# Minibinder design against a Sphaerobolus stellatus But2 domain protein

The target is the ubiquitin 3 binding protein But2 C-terminal domain-containing protein from Sphaerobolus stellatus. The sequence used may be just one domain of it.

Target sequence: MHFQLSTILSLSILAVSTMASPQFLPGPGVTLSFADGTTEHFPFDTCIPSAEDGLGSTVTFATFSEAVICTLFNQADCDGTVSVPVPFPPIVPVPNPFVAGFIVNSATCSSV

Starting minibinder, 86 residues: DLITEFALAFIELFAAMAEIGEPRERGLEYASEAYVALVRGEREKAEEMLRKLEENYEEFKEKYKGHPEAIAKYERVYELLKEILQ

The predicted pose of the binder on its target:
């Protein structure tokens, strides 16, 4: 019966490690978490092309590897009307980063 | 920490302003510049932006009097910046 306990413990350790570190493994950038539970990562100074994932789910929170300023656009692919620069704090999850229910559809973010 | 709370309050104000079609409102610019100044340790610049937020407040209230949630969020951003700089 010891084999099953050892296997369960190993899986638990892997799950915890994965949840604890994904934000910092891909390098500097923005990690978006969507309402359907998926995530996507974007380097700084690139266009985050949509506030929805490929299934139409909207972003619910984001994490930023460092303090940033983002420009937010009302159309996809960093097109259309731009915002003032919007600051986001580092590391802590930011809920509604594209402000669910508002017309932002894309963004670019730069480190401060 | 208060700087993080300020950034989060800014995001809520930005959301309210963007939803009513004002993503470039002047007070948002002042608050954004204040955040950058705080992160960079430029206290005098942040104090300048606080004064501009205060000067803009009466015009903001009059222009957006139909949007009391936006006014409350503006006040929250102002109060946090003021607390940080005391």
């Amino acid at each position: 019966m010891h084999f099953q306990l050892s296997t369960i413990l190993s899986l638990s350790i892997l799950a915890v490690s994965t949840m604890a570190s994904p934000q910092f493994l891909p390098g500097p950038g923005v990690t978006l978490s969507f309402a359907d539970g998926t995530t996507e990562h974007f380097p700084f100074d690139t266009c985050i092309p949509s506030a929805e994932d490929g299934l139409g789910s909207t972003v619910t929170f984001a994490t930023f590897s460092e303090a940033v300023i983002c420009t937010l656009f009302n159309q996809a692919d960093c097109d259309g009307t731009v915002s003032v620069p919007v600051p986001f704090p580092p590391i802590v999850p930011v809920p509604n980063p594209f402000v669910a229910g508002f017309i932002v559809n894309s963004a670019t973010c730069s480190s401060v | 920490d208060l700087i993080t709370e300020f950034a989060l309050a800014f995001i809520e104000l930005f959301a309210a302003m963007a939803e009513i079609g004002e993503p470039r409102e002047r007070g948002l610019e002042y608050a954004s510049e204040a955040y950058v100044a705080l992160v960079r340790g430029e206290r005098e610049k942040a104090e300048e932006m606080l004064r501009k937020l205060e000067e803009n407040y009466e015009e903001f209230k009059e222009k957006y009097k139909g949007h009391p949630e936006a006014i409350a969020k503006y006040e929250r951003v102002y109060e946090l910046l003021k607390e940080i700089l005391q």

The site is a largely hydrophobic surface of strands and loops, centred on target residues V82 to P90. It is flanked by A67, I69 and V112, and by the loop around V99. The binder meets it with two helices and their connecting loop. All structures and binding effects here are computed, not measured, and may be mistaken.

Each mutant is built on the current lead, initially the starting design. Replacements always refer to the binder.

## 1. S32→Q/V36→H

In binder helix 2, S32 hydrogen-bonds to the backbone of target P85, and V36 rests on target I69. The pair of replacements is predicted to destabilize the complex greatly. No reliable binding arrangement emerges, possibly because two larger polar side chains fit poorly against this nonpolar patch.

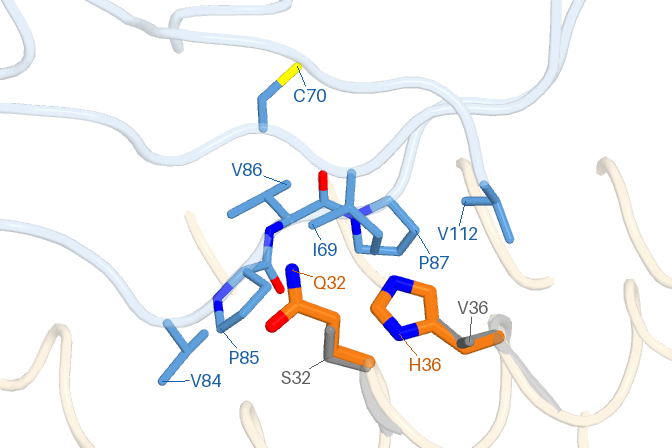
S32→Q/V36→H overlaid on the earlier pose near target I69 and P85, with old side chains gray, new ones orange and target residues blue. Throughout, dashed lines are the polar contacts of just the one model drawn; only those that persist from model to model count as bonds in the text.

## 2. E29→I/A31→G

Also in helix 2, E29 grazes target V84, while A31 has no lasting contact. This mutant is predicted to stabilize the complex and becomes the current lead. I29 still only brushes V84 and G31 stays off the target, but binder Y35 gains a contact with target A67. Removing a charge beside a valine may help, though neither replacement is tested alone.

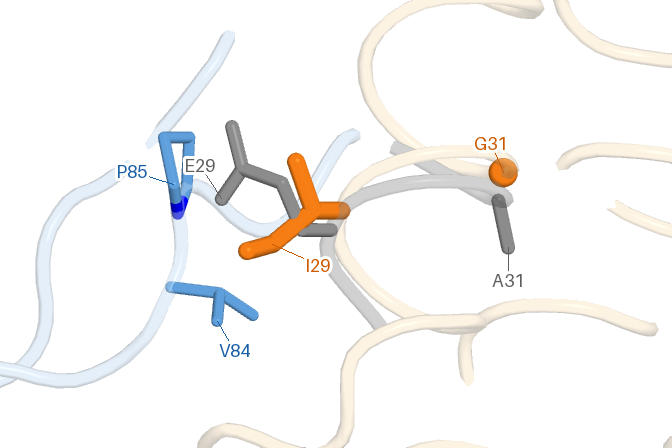
E29→I/A31→G with target V84 and P85.

## 3. F10→N/S32→M

F10 in helix 1 lies against target V86 and P87, and S32 bonds to the target's P85 backbone. Replacing both is predicted to destabilize the complex severely. The binder cannot be placed with confidence, so no contacts show whether the cause is one residue or the combination in these surroundings.

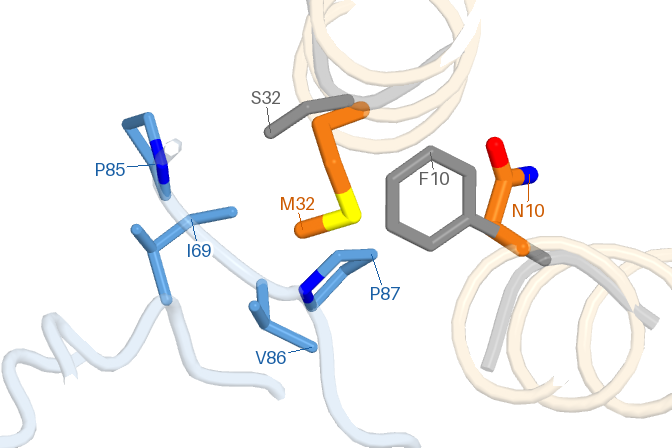
F10→N/S32→M overlaid on the earlier pose near target P85, V86 and P87.

## 4. A7→L/P23→R/R24→G/S32→Q

A7 in helix 1 touches target P89. In the binder's loop, P23 meets target F102, while R24 contacts target V82 and V84 and bonds to the V82 backbone. S32 bonds to target P85. The prediction is a much less stable complex, with no dependable pose. Q32 is shared with mutant 1, which makes it a suspect, but crowding at position 7 or an altered loop could also contribute.

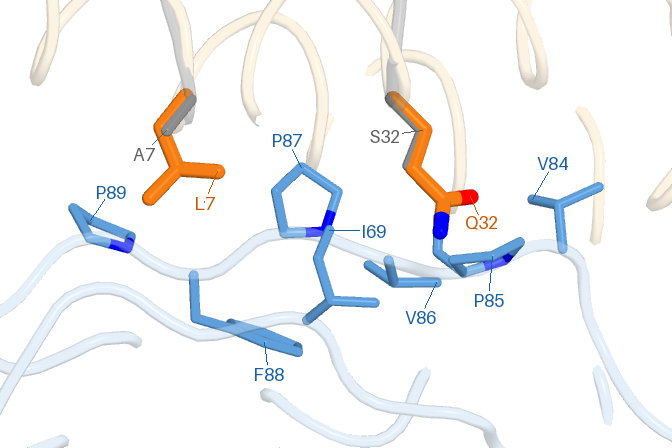
A7→L and S32→Q overlaid on the earlier pose near target P85, P87 and P89.

## 5. L8→A/A18→V/E19→G/Y35→V

Along helix 1, L8 contacts target P89, A18 contacts target F102, and E19 skims target G101. Y35 in helix 2 sits against target A67 and P87 and hydrogen-bonds to the F88 backbone. Together these replacements are predicted to destabilize the complex sharply. The pose is unresolved, but valine offers neither tyrosine's reach nor its hydroxyl, a plausible part of the loss.

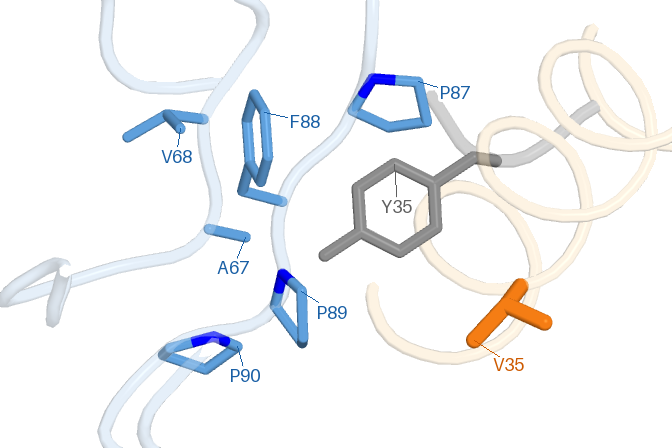
Y35→V overlaid on the earlier pose near target A67, P87 and F88.

## 6. T4→L/L28→T

T4, early in helix 1, touches target P89 and V92, and L28 in helix 2 leans on target V84. A large destabilization is predicted. L4 keeps both partners, but T28 hardly reaches V84, and binder L8 loses target P89. Reduced nonpolar contact at either spot may be responsible.

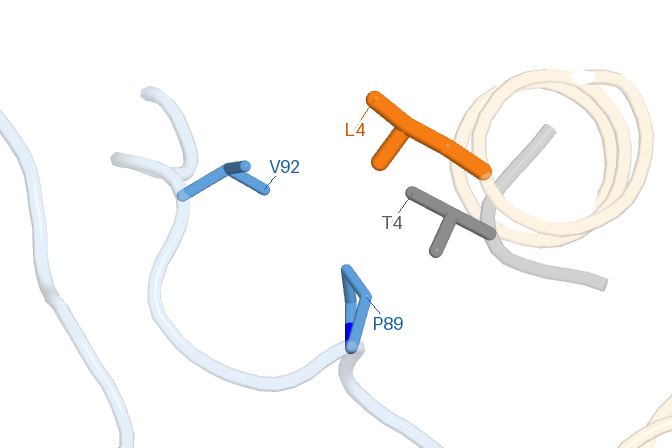
T4→L with target P89 and V92.

## 7. E19→Y/P23→L/L28→H/Y35→H

E19 lightly touches target G101, P23 meets target F102, and L28 meets target V84. Y35 contacts target A67 and P87 and bonds to the F88 backbone. This set is predicted to destabilize the complex strongly and yields no trustworthy pose. The histidines may be too polar for their neighbours, though the four effects cannot be separated.

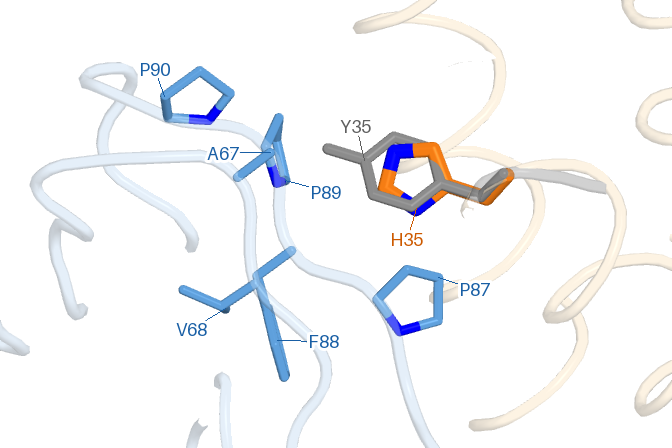
Y35→H overlaid on the earlier pose near target A67, P87 and F88.

## 8. A7→K/F14→H/A15→I/Y35→K

In helix 1, A7 touches target P89, A15 touches target V99, and F14 spans target L72, S83, V84, V86 and V99. Y35 engages target A67, P87 and F88. The complex is predicted to be far less stable, and the binder finds no clear placement. Burying two lysines against hydrophobic residues is one likely cost.

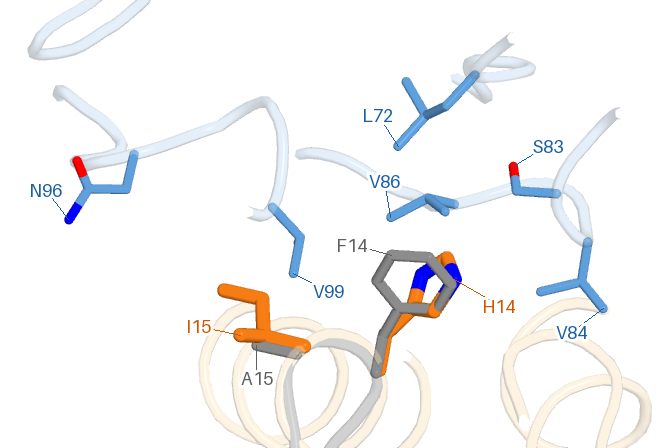
F14→H and A15→I overlaid on the earlier pose near target L72, V86 and V99.

## 9. F10→K/E19→K

F10 covers target V86 and P87, whereas E19 only just reaches target G101. The two lysines are predicted to destabilize the complex substantially. Without a reliable pose the cause is uncertain, but a charge at position 10 would find little to compensate it among valine and proline side chains.

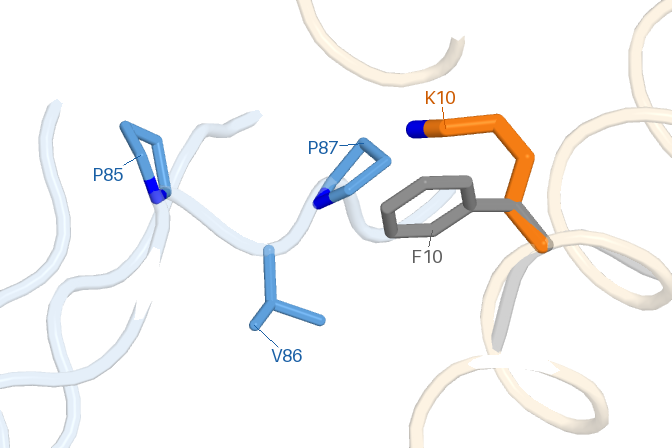
F10→K overlaid on the earlier pose near target P85, V86 and P87.

## 10. F14→N/S32→M

F14 spreads over target L72, S83, V84, V86 and V99, and S32 bonds to the backbone of target P85. This mutant is predicted to stabilize the complex greatly and becomes the current lead.

N14 now hydrogen-bonds to the backbone of target V99, and M32 lies across target P85 and P87. Binder Y35 adds nonpolar contact with target F88, and binder A18 trades target F102 for A100. Binder F10 and L28 lose target V86 and V84, respectively.

Flexible, nonpolar methionine plausibly suits the proline rings. Yet M32 was also in mutant 3, so any benefit seems to depend on context, perhaps on a smaller residue 14 letting the helices settle differently.

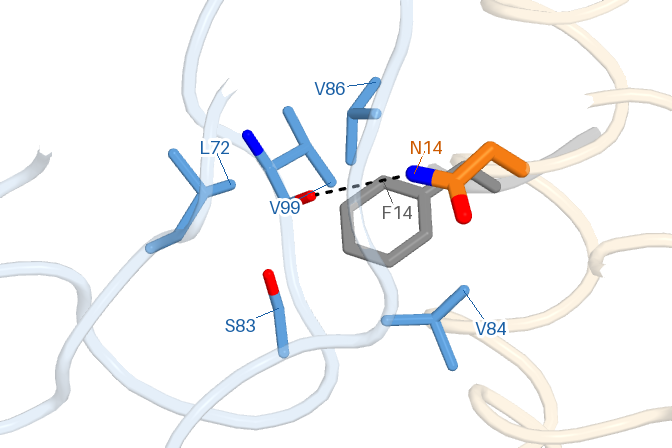
F14→N with target L72, V86 and V99.

## 11. N14→D/R40→K

N14 bonds to the target's V99 backbone, and R40 in helix 2 touches target V112. These replacements are predicted to destabilize the complex markedly. K40 keeps its partner, while D14 loses the bond and sits against target V86. Aspartate is the likelier cause, since it lacks asparagine's side-chain hydrogen-bond donor and brings a charge to a nonpolar surface.

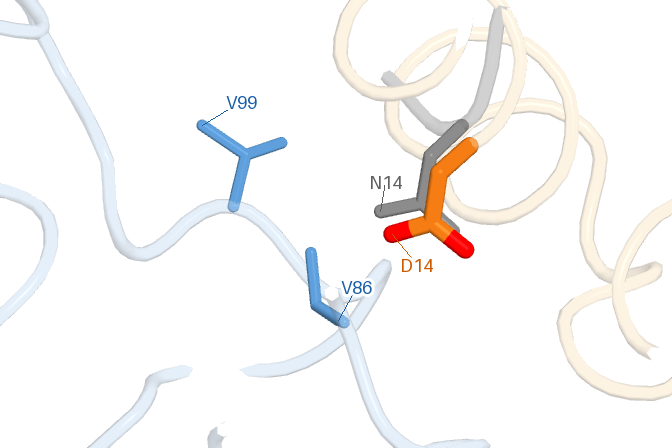
N14→D with target V86 and V99.

## 12. L8→I/I29→Y

L8 rests on target P89, and I29 brushes target V84. Predicted stability drops steeply. Binder Y29 and L28 both now press against V84, but I8 makes no persistent contact. Extra contact at V84 apparently cannot offset losing P89, although tyrosine may carry a cost of its own.

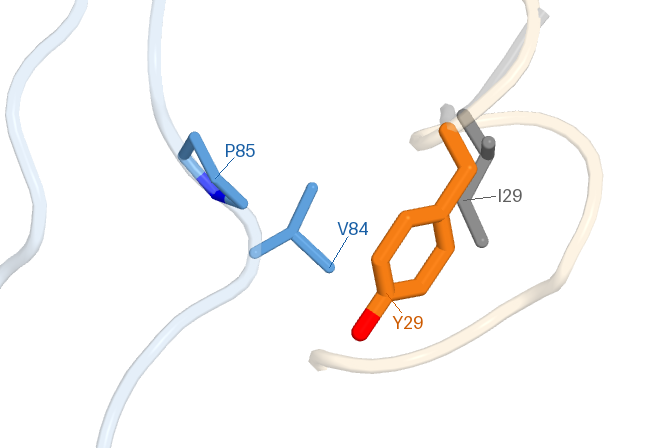
I29→Y with target V84 and P85.

## 13. F10→N/E19→R/I20→L/R24→Q

F10 touches target P87, while E19 and I20 in helix 1 have no steady partners. R24 bonds to the backbone of target V82 and contacts V84. The combination is predicted to stabilize the complex, and all four replacements pass into the current lead.

N10 retains P87, which binder I11 now contacts too. R19 and L20 stay off the target, and Q24 only skims target V82 to V84. These contacts do not clearly explain the gain. N10 and M32 fared badly together in mutant 3, so the intervening F14→N may be what accommodates them.

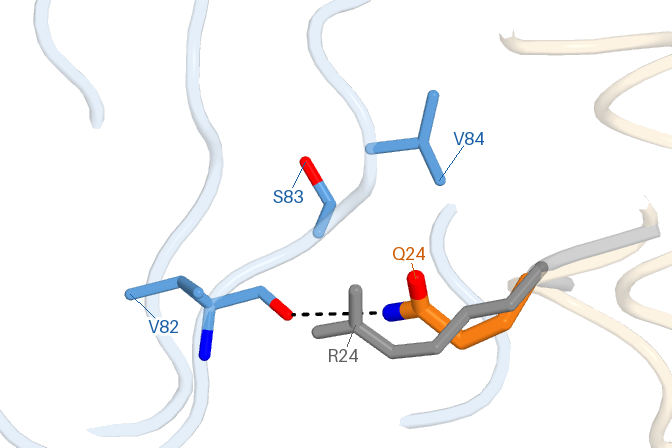
R24→Q with target V82, S83 and V84.

## 14. L2→K/Y35→W

L2 in helix 1 has no regular target contact. Y35 lies against target A67, P87 and F88 and bonds to the F88 backbone. The mutant is predicted to destabilize the complex considerably. K2 remains off the interface, while W35 keeps the nonpolar contacts and adds target P89 but loses the hydrogen bond. This suggests that tyrosine's hydroxyl matters more than a larger ring.

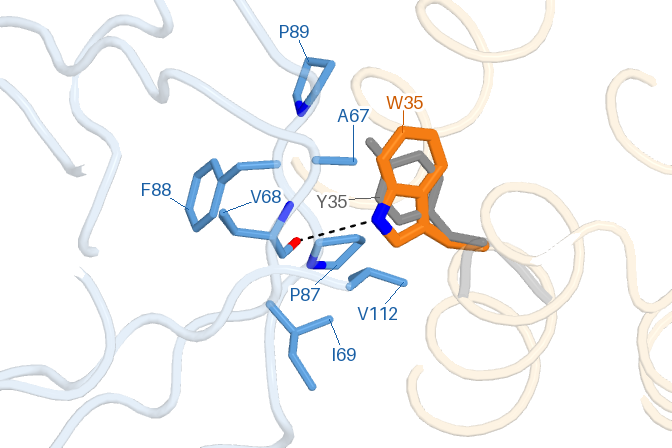
Y35→W with target A67, P87, F88 and P89.

## 15. A15→I/M32→D

A15 grazes target V99, and M32 covers target I69, P85 and P87. A major loss of stability is predicted. The binder shifts, leaving D32 on P87 alone and I15 faintly touching target P95 and N96. Binder T4 and L8 lose target P89, and binder N10 loses target P87. Charge on the hydrophobic patch, bulk at position 15, or both may drive the displacement.

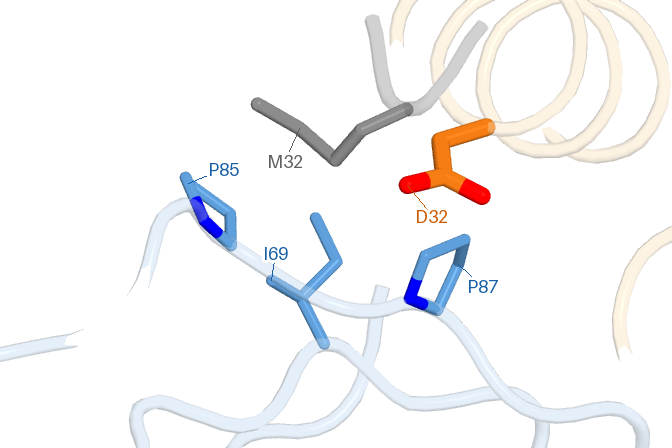
M32→D with target I69, P85 and P87.

## 16. A7→H/I11→N/M32→I/V36→L

In helix 1, A7 meets target P89 and I11 meets target P87 and F88. In helix 2, M32 contacts target I69, P85 and P87, and V36 contacts target V112. Changing all four is predicted to destabilize the complex greatly. No credible pose remains, perhaps because polar or reshaped side chains disturb both helices' contacts at once.

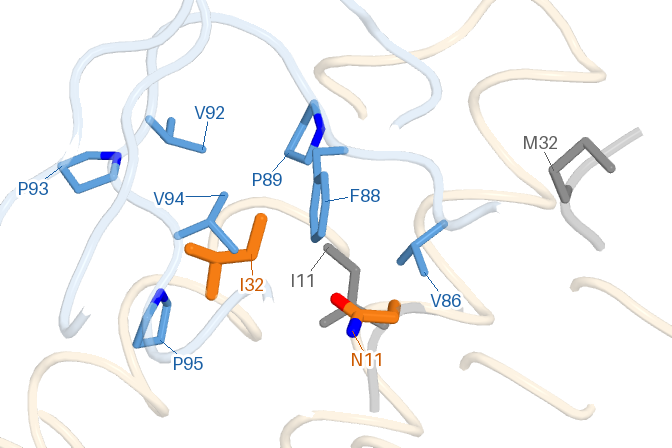
I11→N and M32→I with target V86, F88 and P89.

## The resulting design

Mutant 13 is the best overall, with a complex predicted to be far more stable than the starting one. It carries F10→N/F14→N/E19→R/I20→L/R24→Q/E29→I/A31→G/S32→M, and its interface is modelled with confidence.

Final sequence: DLITEFALANIELNAAMARLGEPQERGLIYGMEAYVALVRGEREKAEEMLRKLEENYEEFKEKYKGHPEAIAKYERVYELLKEILQ

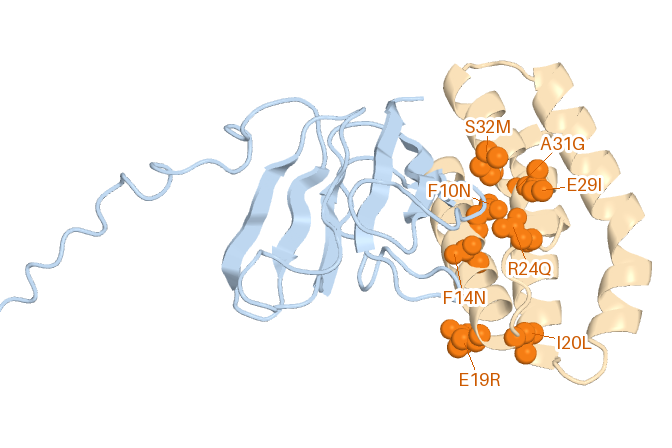
The final complex, with the target pale blue, the binder pale orange and side chains that differ from the start as orange spheres.

## What this target wants from a binder

The predictions favor nonpolar coverage of target P85 to P89, together with hydrogen bonds from neutral side chains to the target backbone. Because replacements came in groups, preferences at single positions remain inferences.

On binder helix 1, the favored arrangement has T4, small A7 and L8 around target P89, hydrophobic I11 on target P87 and F88, and N14 bonding to target V99. On helix 2, it has M32, in company with N14, across target I69, P85 and P87. Binder Y35 supplies both an aromatic ring and a bond to target F88. Binder I29 meets target V84, while binder V36, V39 and R40 gather around target V112.

The predictions disfavor mutants that put charges at binder positions 7, 10, 14, 32 or 35, replace Y35, or separate L8 from target P89. Added bulk does not appear to make up for losing these interactions.